# Editing a minibinder against DNA polymerase epsilon subunit 3

How does a small protein cover an oily surface without stranding the polar groups scattered through it? That is the problem posed by this site on DNA polymerase epsilon subunit 3 from Taeniidae, where mostly helical segments mix leucines and phenylalanines with serines and charged residues.

Target sequence: MVSREARSALSKAASSFVLCVTSMASIHCEAGKRKTLAASDVIGALRDMQFGHFESPLLQFLESYRELTAAKKASKRSLTSTGEASGMTEDMDESM

Starting binder, 91 residues: SDELFALYMRAGNDPVKKILAYAFNGKIDGVENIVKNVTGGDEDEIEAYIALILEALRKSGALKDMSEEEYDELLDEVTDDALEEFEALAQ

The two are predicted to dock like this:
Amino acid sequence: MVSREARSALSKAASSFVLCVTSMASIHCEAGKRKTLAASDVIGALRDMQFGHFESPLLQFLESYRELTAAKKASKRSLTSTGEASGMTEDMDESM
Amino acid sequence: SDELFALYMRAGNDPVKKILAYAFNGKIDGVENIVKNVTGGDEDEIEAYIALILEALRKSGALKDMSEEEYDELLDEVTDDALEEFEALAQ
């Protein structure tokens, strides 16, 4: 059971973890001679930190997250009335 | 910090222990690379990467006592904190 103090400490540890993984991902990005982080850089960093056995479910998670986020953006764009967002394509980084 | 150390002592071994060791040792190597590689990216993609990283932590079992609602709050908080930190590093 997570106490109030442990939850606060967990949030700070989780933020530190994000920064730590991002730092390692940046090293992968630089080694690939790219300017901007890619998913492969993050997965590579997680692999280095002994999370490699989760790689397949993490890639599935990322795909699902992008789909969910795109759906939320489409709903938000309908409020802004941009014609381009009116369901032209389900552009989820899939086929173009 | 004392709060991170307390989490270390409660979390047990494995991936959470390694996370805390990185945090306590201040091994955030490549801070300049973080700024360069993150500030050139789409914020939505950076948010996706933060969510991916936190999901890895969840799969490790570190957050097993956390409800879905608590996890969503954690994700929002961590995302805001990370984006704020990235902006601070970029200045």

All structures here, and all verdicts on whether binding rises, falls or holds, are computed rather than measured. Each round edits the baseline, the best binder so far. Edits come in groups, so individual effects can only be inferred.

## Round 1: N37K, G41M, Y49I

Binder Asn37, in helix 3, touches target Cys29 and Leu37, while loop residue Gly41 grazes target Thr36. In helix 4, Tyr49 lies against target residues 37–39 and Val42, hydrogen bonding to the backbone.

This variant is predicted to keep about the baseline's affinity and is set aside. Lys37 forms a salt bridge with target Glu30 and Met41 covers target Thr36 and Leu37, but Ile49 retains only Val42. Gains and losses may cancel.

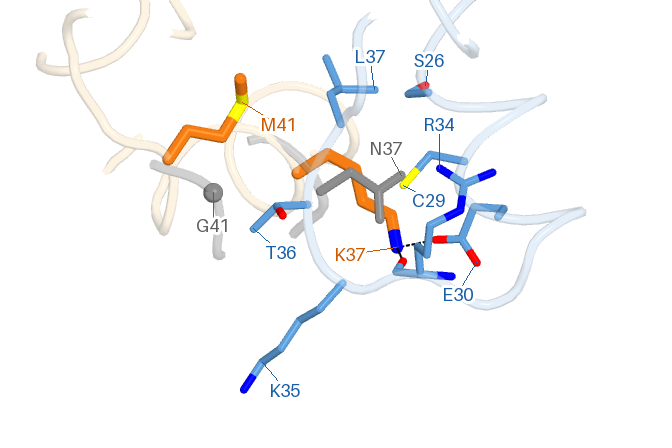
N37K and G41M near target Glu30, Thr36 and Leu37, with old side chains gray, new ones orange and target residues blue. These views use one predicted model apiece and draw its polar contacts as dashes; some don't hold up in repeat predictions, and the text doesn't count them.

## Round 2: K27I, V38L, E77Q

Binder loop residue Lys27 has no lasting contact, Val38 brushes target Thr22 and Leu37, and Glu77 in helix 5 hydrogen bonds to target Ser11.

Here is what these edits do in the model: they lower affinity, so the baseline stands. Ile27 reaches target Ser23 and Met24, and Leu38 meets target Leu37, but Gln77 loses the serine bond. Uncharged glutamine is a weaker acceptor than glutamate, which may contribute.

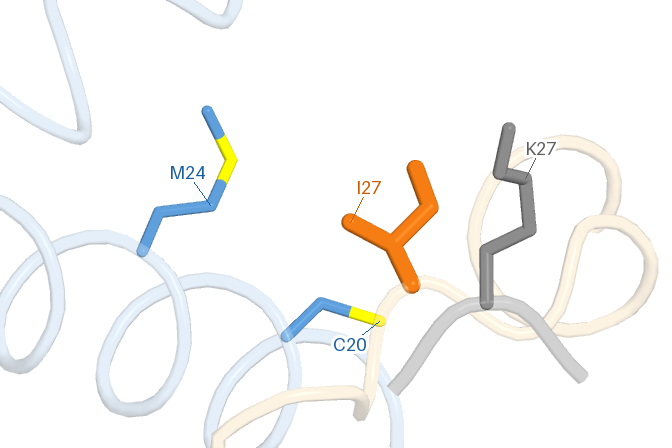
K27I beside target Cys20 and Met24.

## Round 3: L7F, L20H, I50F

Binder Leu7, in helix 1, rests on target Ala9 and Ala13. Leu20, in helix 2, shares that Ala13, and Ile50 touches target Val18.

The edits leave the binder about equally potent by prediction and are dropped. The pose shifts: Phe7 moves to target Met49, His20 disengages, and Phe50 spans target Val18 and Thr22. Contacts seem to be traded without net benefit.

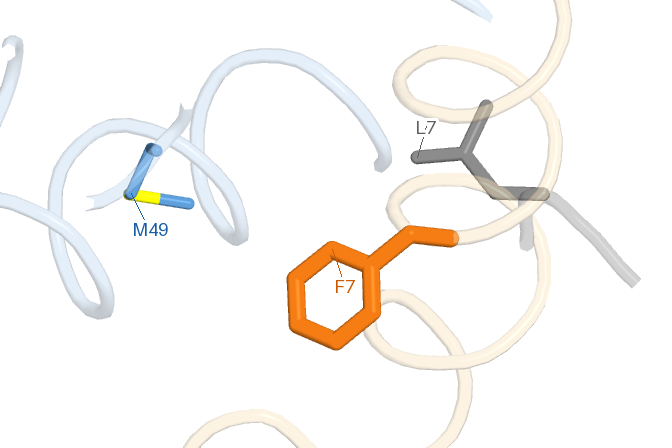
L7F near target Met49, with the old binder laid onto the new pose.

## Round 4: E55A, K59R, A82V

In helix 4, binder Glu55 lies on target Leu58 and Phe61, and Lys59 on target Phe54, Pro57 and Leu58. Ala82, in helix 5, only skims target Val18.

This variant is predicted to gain affinity and becomes the baseline. Ala55 keeps Phe61, Arg59 keeps Phe54 and Pro57, and Val82 fits against target Ser15, Val18 and Leu19. Removing a carboxylate from an oily patch and filling a small gap could both help.

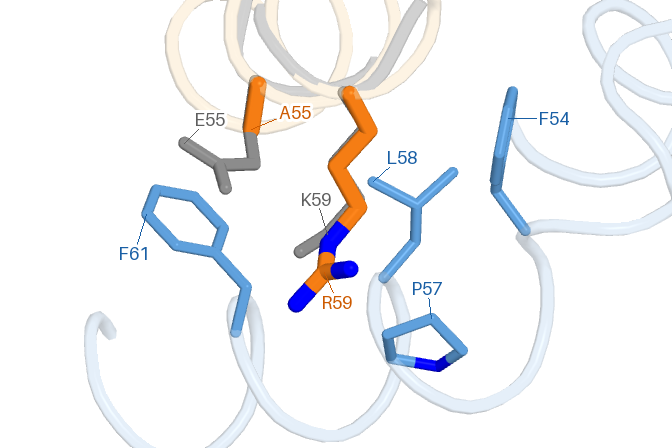
K59R and E55A against target Phe54, Pro57, Leu58 and Phe61.

## Round 5: P15E, I34L, A48E

Binder Pro15, in helix 2, makes no stable contact. Ile34, in helix 3, sits on target Thr22 and Ser23, and Ala48 touches target Tyr65.

The modelled effect is higher affinity, and all three edits are carried forward. Glu15 hydrogen bonds to target His53, while Leu34 keeps the same partners. Glu48 lies along target Leu62 and Tyr65 and pairs with Arg66, whose bridge to binder Glu45 disappears. Both new glutamates find polar partners, plausibly offsetting the cost of shedding water.

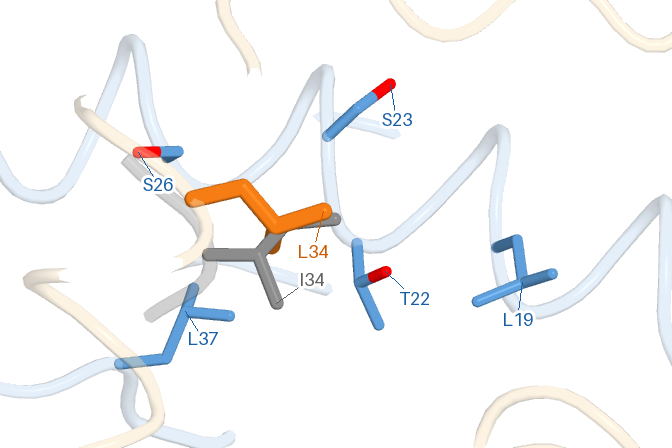
I34L among target Leu19, Thr22, Ser23 and Ser26.

## Round 6: Y49I, A56L

Binder Tyr49 now contacts target Thr22, Leu37 and Val42. Farther along helix 4, Ala56 touches target Leu46 and Leu58.

Together these edits are expected to make the binder more potent, giving a new baseline. Ile49 nestles against target Leu37, Ala38 and Val42. Leu56 keeps alanine's partners and adds target Phe17, Phe51 and Phe54. Filling that aromatic pocket is the likelier explanation, since Y49I was part of the neutral first round, though neither edit is tested alone.

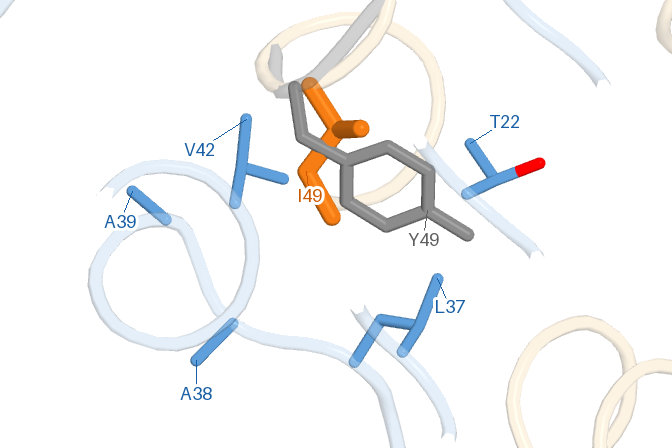
Y49I beside target Leu37, Ala38 and Val42.

## Round 7: K18Y, L34I, L52I

Binder Lys18, in helix 2, hydrogen bonds to the backbone of target Gln50 and leans on Phe51. Leu34 covers target Thr22, Ser23 and Ser26, and Leu52 sits among target Ala39, Val42, Leu58 and Phe61.

This variant is predicted to lose much affinity and is discarded. Tyr18 bonds to the backbone of target Met49 instead, Ile34 retains only Ser23, and Ile52 exchanges Val42 and Leu58 for Leu62. Isoleucine branches closer to the backbone than leucine, and that shape may fit less well.

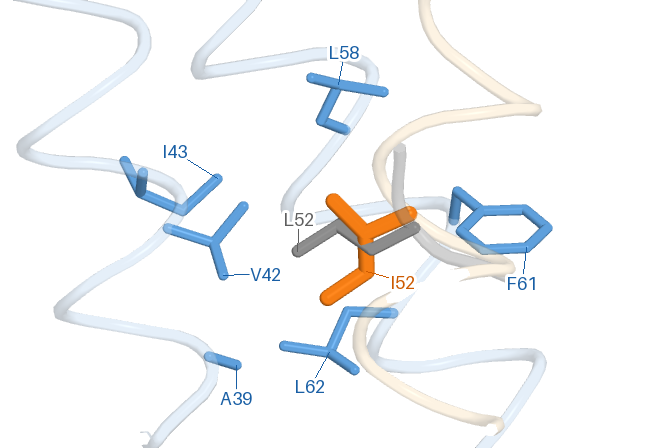
L52I among target Ala39, Val42, Leu58, Phe61 and Leu62.

## Round 8: K18E, V82L

Binder Lys18 again starts on target Gln50 and Phe51, while Val82 touches target Ser15 and Val18.

Here is what the pair does to computed affinity: it lowers it sharply, leaving the baseline in place. Glu18 stays on Phe51, but its carboxylate cannot donate a hydrogen bond to the backbone. Leu82 swaps target Ser15 for Leu19 and may be too long for its niche.

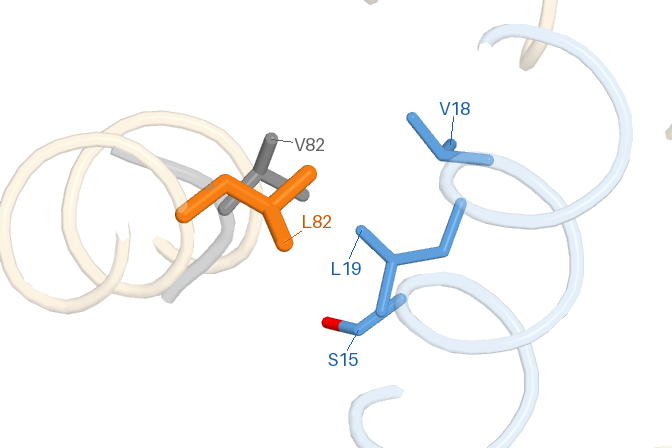
V82L near target Ser15, Val18 and Leu19.

## Round 9: N33L, L74I, T79I

Binder Asn33 touches target Glu30. In helix 5, Leu74 meets target Arg7 and Ser11, and Thr79 has no regular partner.

The binder is predicted to remain about as potent, and the edits are not kept. Leu33 stays on Glu30, Ile74 retains Arg7, and Ile79 remains out of contact. The added hydrophobicity apparently finds no new oily surface to cover.

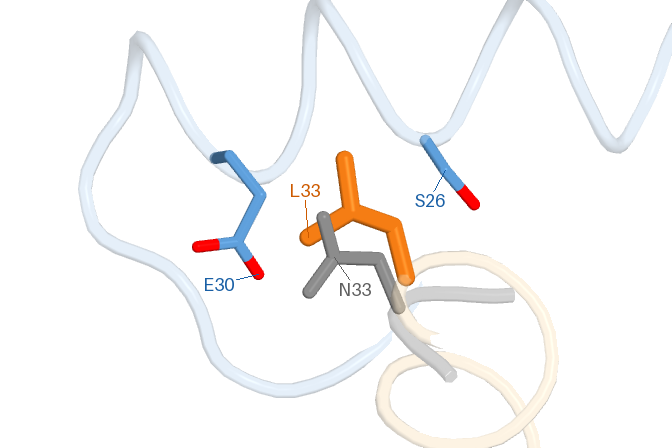
N33L beside target Ser26 and Glu30.

## Round 10: Y22F, A55L, L74V

Binder Tyr22, in helix 2, lies among target Phe17, Cys20, Met49 and Phe51. Ala55 touches target Phe61, and Leu74 touches target Arg7 and Ser11.

This variant is expected to lose affinity, so the baseline holds. Phe22 keeps tyrosine's partners and Leu55 adds target Leu58, but Val74 hardly reaches either neighbor. Valine may be too short, although the contacts do not settle the cause.

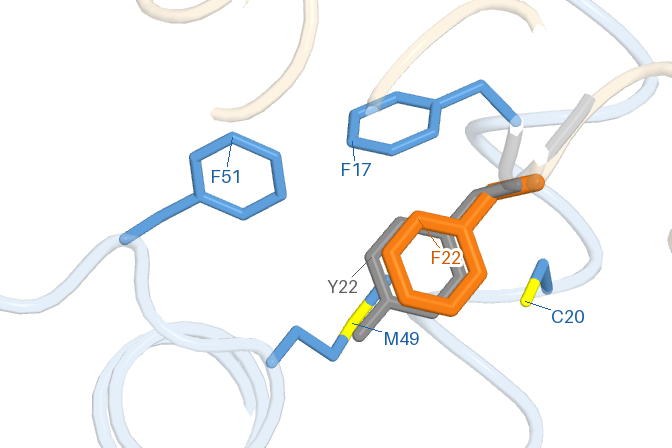
Y22F among target Phe17, Cys20, Met49 and Phe51.

## Round 11: K18R, I19V, K36S

Binder Lys18 bonds to the target Gln50 backbone, Ile19 rests on target Phe17 and Phe51, and Lys36 forms a salt bridge with target Glu30.

In the model, these edits lower affinity and are rejected. Arg18 adds a bond to the target Met49 backbone and Val19 keeps both rings, but Ser36 gives up the bridge. Leaving Glu30 without a lysine partner, or thinner packing from valine, may outweigh the extra bond.

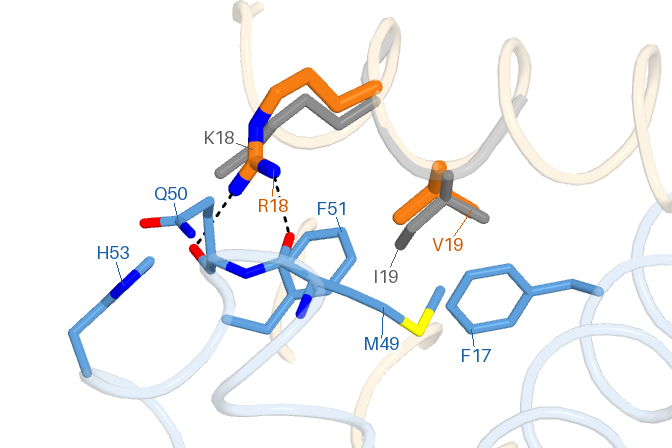
K18R and I19V near target Phe17, Met49, Gln50 and Phe51.

## Round 12: L34S, L52W, V82Y

Binder Leu34 covers target Thr22, Ser23 and Ser26. Leu52 occupies the pocket between target Ala39, Val42, Leu58 and Phe61, and Val82 meets target Ser15 and Val18.

These edits render the binder far less potent by prediction, and none is retained. Ser34 nearly loses contact. Trp52 extends to target Ile43, Leu59 and Leu62, and Tyr82 hydrogen bonds to target Thr22. Despite their reach, the large rings may crowd spaces suited to smaller side chains.

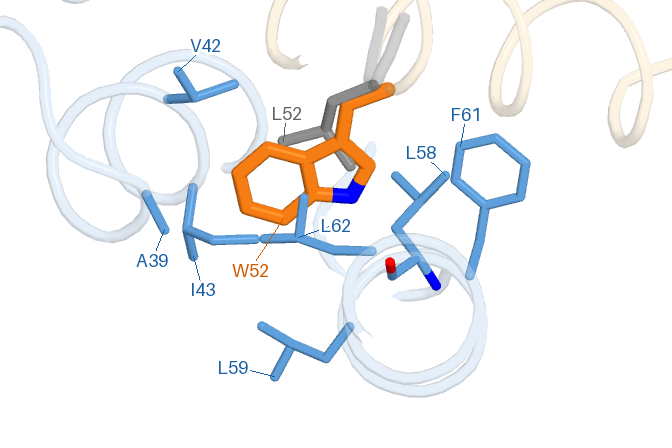
L52W among target Val42, Ile43, Leu58, Leu59 and Leu62.

## Round 13: N37K, G41M

Binder Asn37 now hydrogen bonds to target Ser26, Glu30 and the backbone of Lys35 and Leu37. Gly41 just brushes target Thr36.

This variant is predicted to match the baseline roughly and does not replace it. Met41 again covers target Thr36 and Leu37. Lys37 bridges to target Glu30 while binder Lys36 lets go, so one ion pair seems merely to replace another.

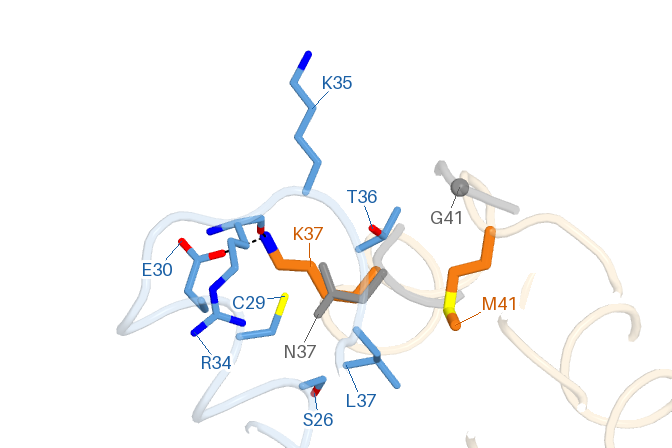
N37K and G41M beside target Ser26, Glu30, Thr36 and Leu37.

## Round 14: N37Q, R59M, E70D

Binder Asn37 starts in the same polar network, Arg59 lies on target Phe54 and Pro57, and Glu70 grazes target Arg7.

The computed result is lower affinity, so the baseline continues. Gln37 still bonds to target Ser26 and Glu30, and Asp70 remains marginal. Met59 trades target Phe54 for Leu58, and binder Lys36 loses its salt bridge. Either loss could matter, since no new ion pair to Glu30 compensates.

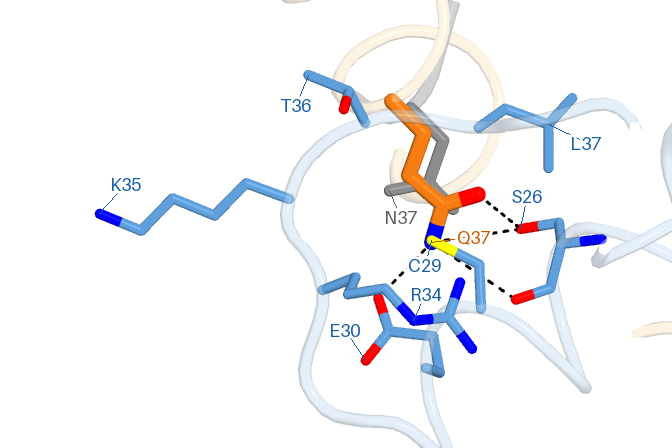
N37Q near target Ser26, Cys29, Glu30 and Leu37.

## Round 15: E15M, Y22G, A62S

Binder Glu15 bonds to target His53 and touches Phe54. Tyr22 lies among target Phe17, Cys20, Met49 and Phe51, and loop residue Ala62 skims target Leu10.

The binder is predicted to become much less potent, and the edits are abandoned. None of the new residues holds a contact, and binder Lys18 loses its backbone bond. Stripping out the tyrosine ring probably leaves a cavity, and glycine may also loosen helix 2.

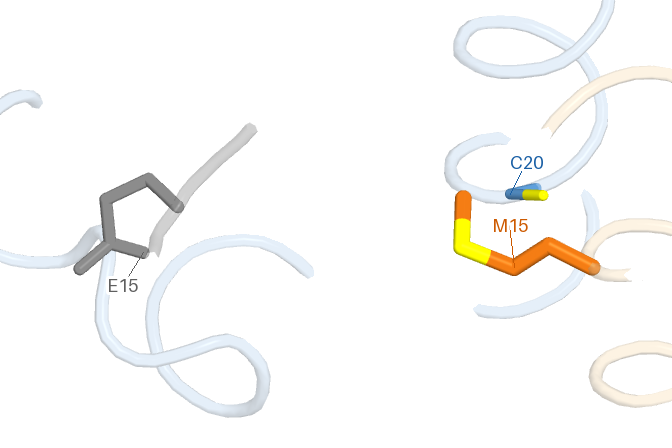
E15M, with target Cys20 drawn and the old binder laid onto the new pose.

## Round 16: I28V, I53Y, L54F

Binder loop residue Ile28 touches target Leu19 and Ser23. In helix 4, Ile53 sits among target Phe17, Val18, Val21 and Val42, while Leu54 scarcely reaches Val18.

This variant is expected to lose a great deal of affinity and is not adopted. The pose shifts, Val28 disengages, Tyr53 moves toward target Leu10, Ala13 and Ala14, and Phe54 meets Leu10. Tyrosine may be too bulky for isoleucine's pocket.

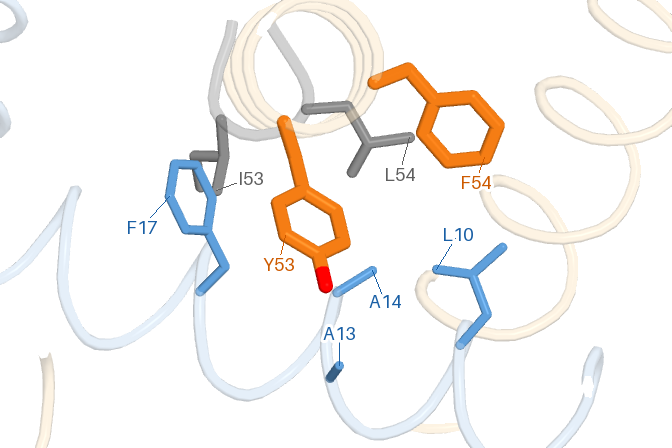
I53Y and L54F near target Leu10, Ala13, Ala14 and Phe17, with the old binder laid onto the new pose.

## Round 17: L54M, L74I

Binder Leu54 is at the edge of contact with target Val18, and Leu74 rests on target Arg7 and Ser11.

These edits leave predicted affinity essentially unchanged, and the baseline stays. Met54 remains peripheral and Ile74 keeps both partners, consistent with conservative swaps at undemanding positions.

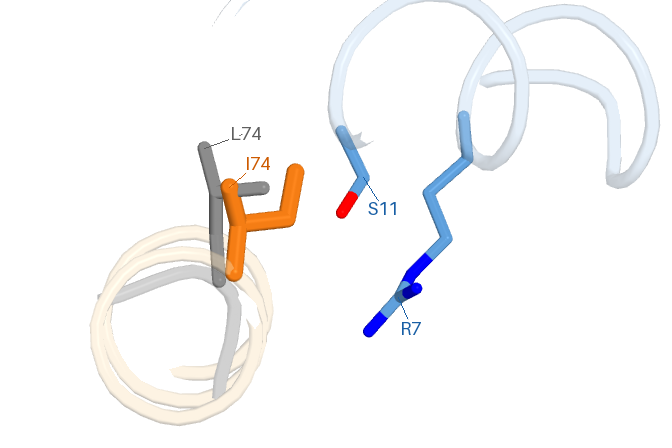
L74I beside target Arg7 and Ser11.

## What this target wants from a binder

The best design comes from round 6 and carries P15E, I34L, A48E, Y49I, E55A, A56L, K59R and A82V. It is predicted to bind far better than the start, with a confidently modelled interface.

Final sequence: SDELFALYMRAGNDEVKKILAYAFNGKIDGVENLVKNVTGGDEDEIEEIIALILALLRRSGALKDMSEEEYDELLDEVTDDVLEEFEALAQ

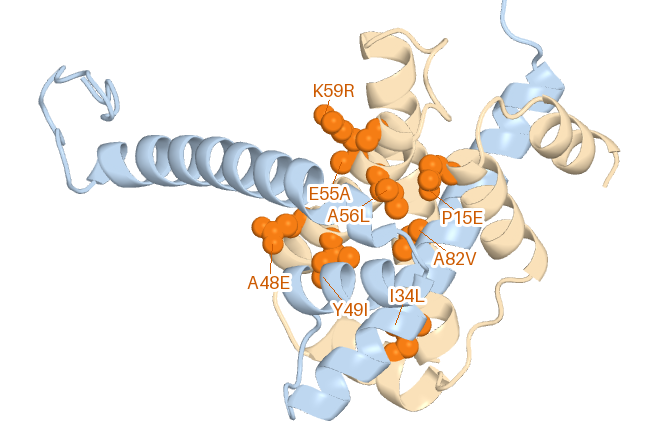
The final complex, with the target pale blue, the binder pale orange and side chains that differ from the start as orange spheres.

The predictions favor an aliphatic face on binder helix 4: Ile49, Leu52 and Ile53 around target Val42, Leu56 among the target's phenylalanines, and a small Ala55 beside target Phe61. Binder Tyr22 supplies a ring near target Phe17 and Phe51, while Leu34 and a compact Val82 fit along the target helix running from Ser15 to Ser26.

Around this core, they favor polar binder residues with defined target partners: Glu15 with His53, Lys18 with the Gln50 backbone, Lys36 and Asn37 with Glu30, Glu48 with Arg66, and Glu77 with Arg7 and Ser11. Binder Arg59 lies over target Phe54 and Pro57.

With the caution that edits were judged in groups, the predictions argue against aromatic bulk at binder positions 52, 53 and 82, tiny residues at 22 and 34, and replacing Lys18. They reward side chains that match the available space, and extra contacts alone do not ensure a predicted gain.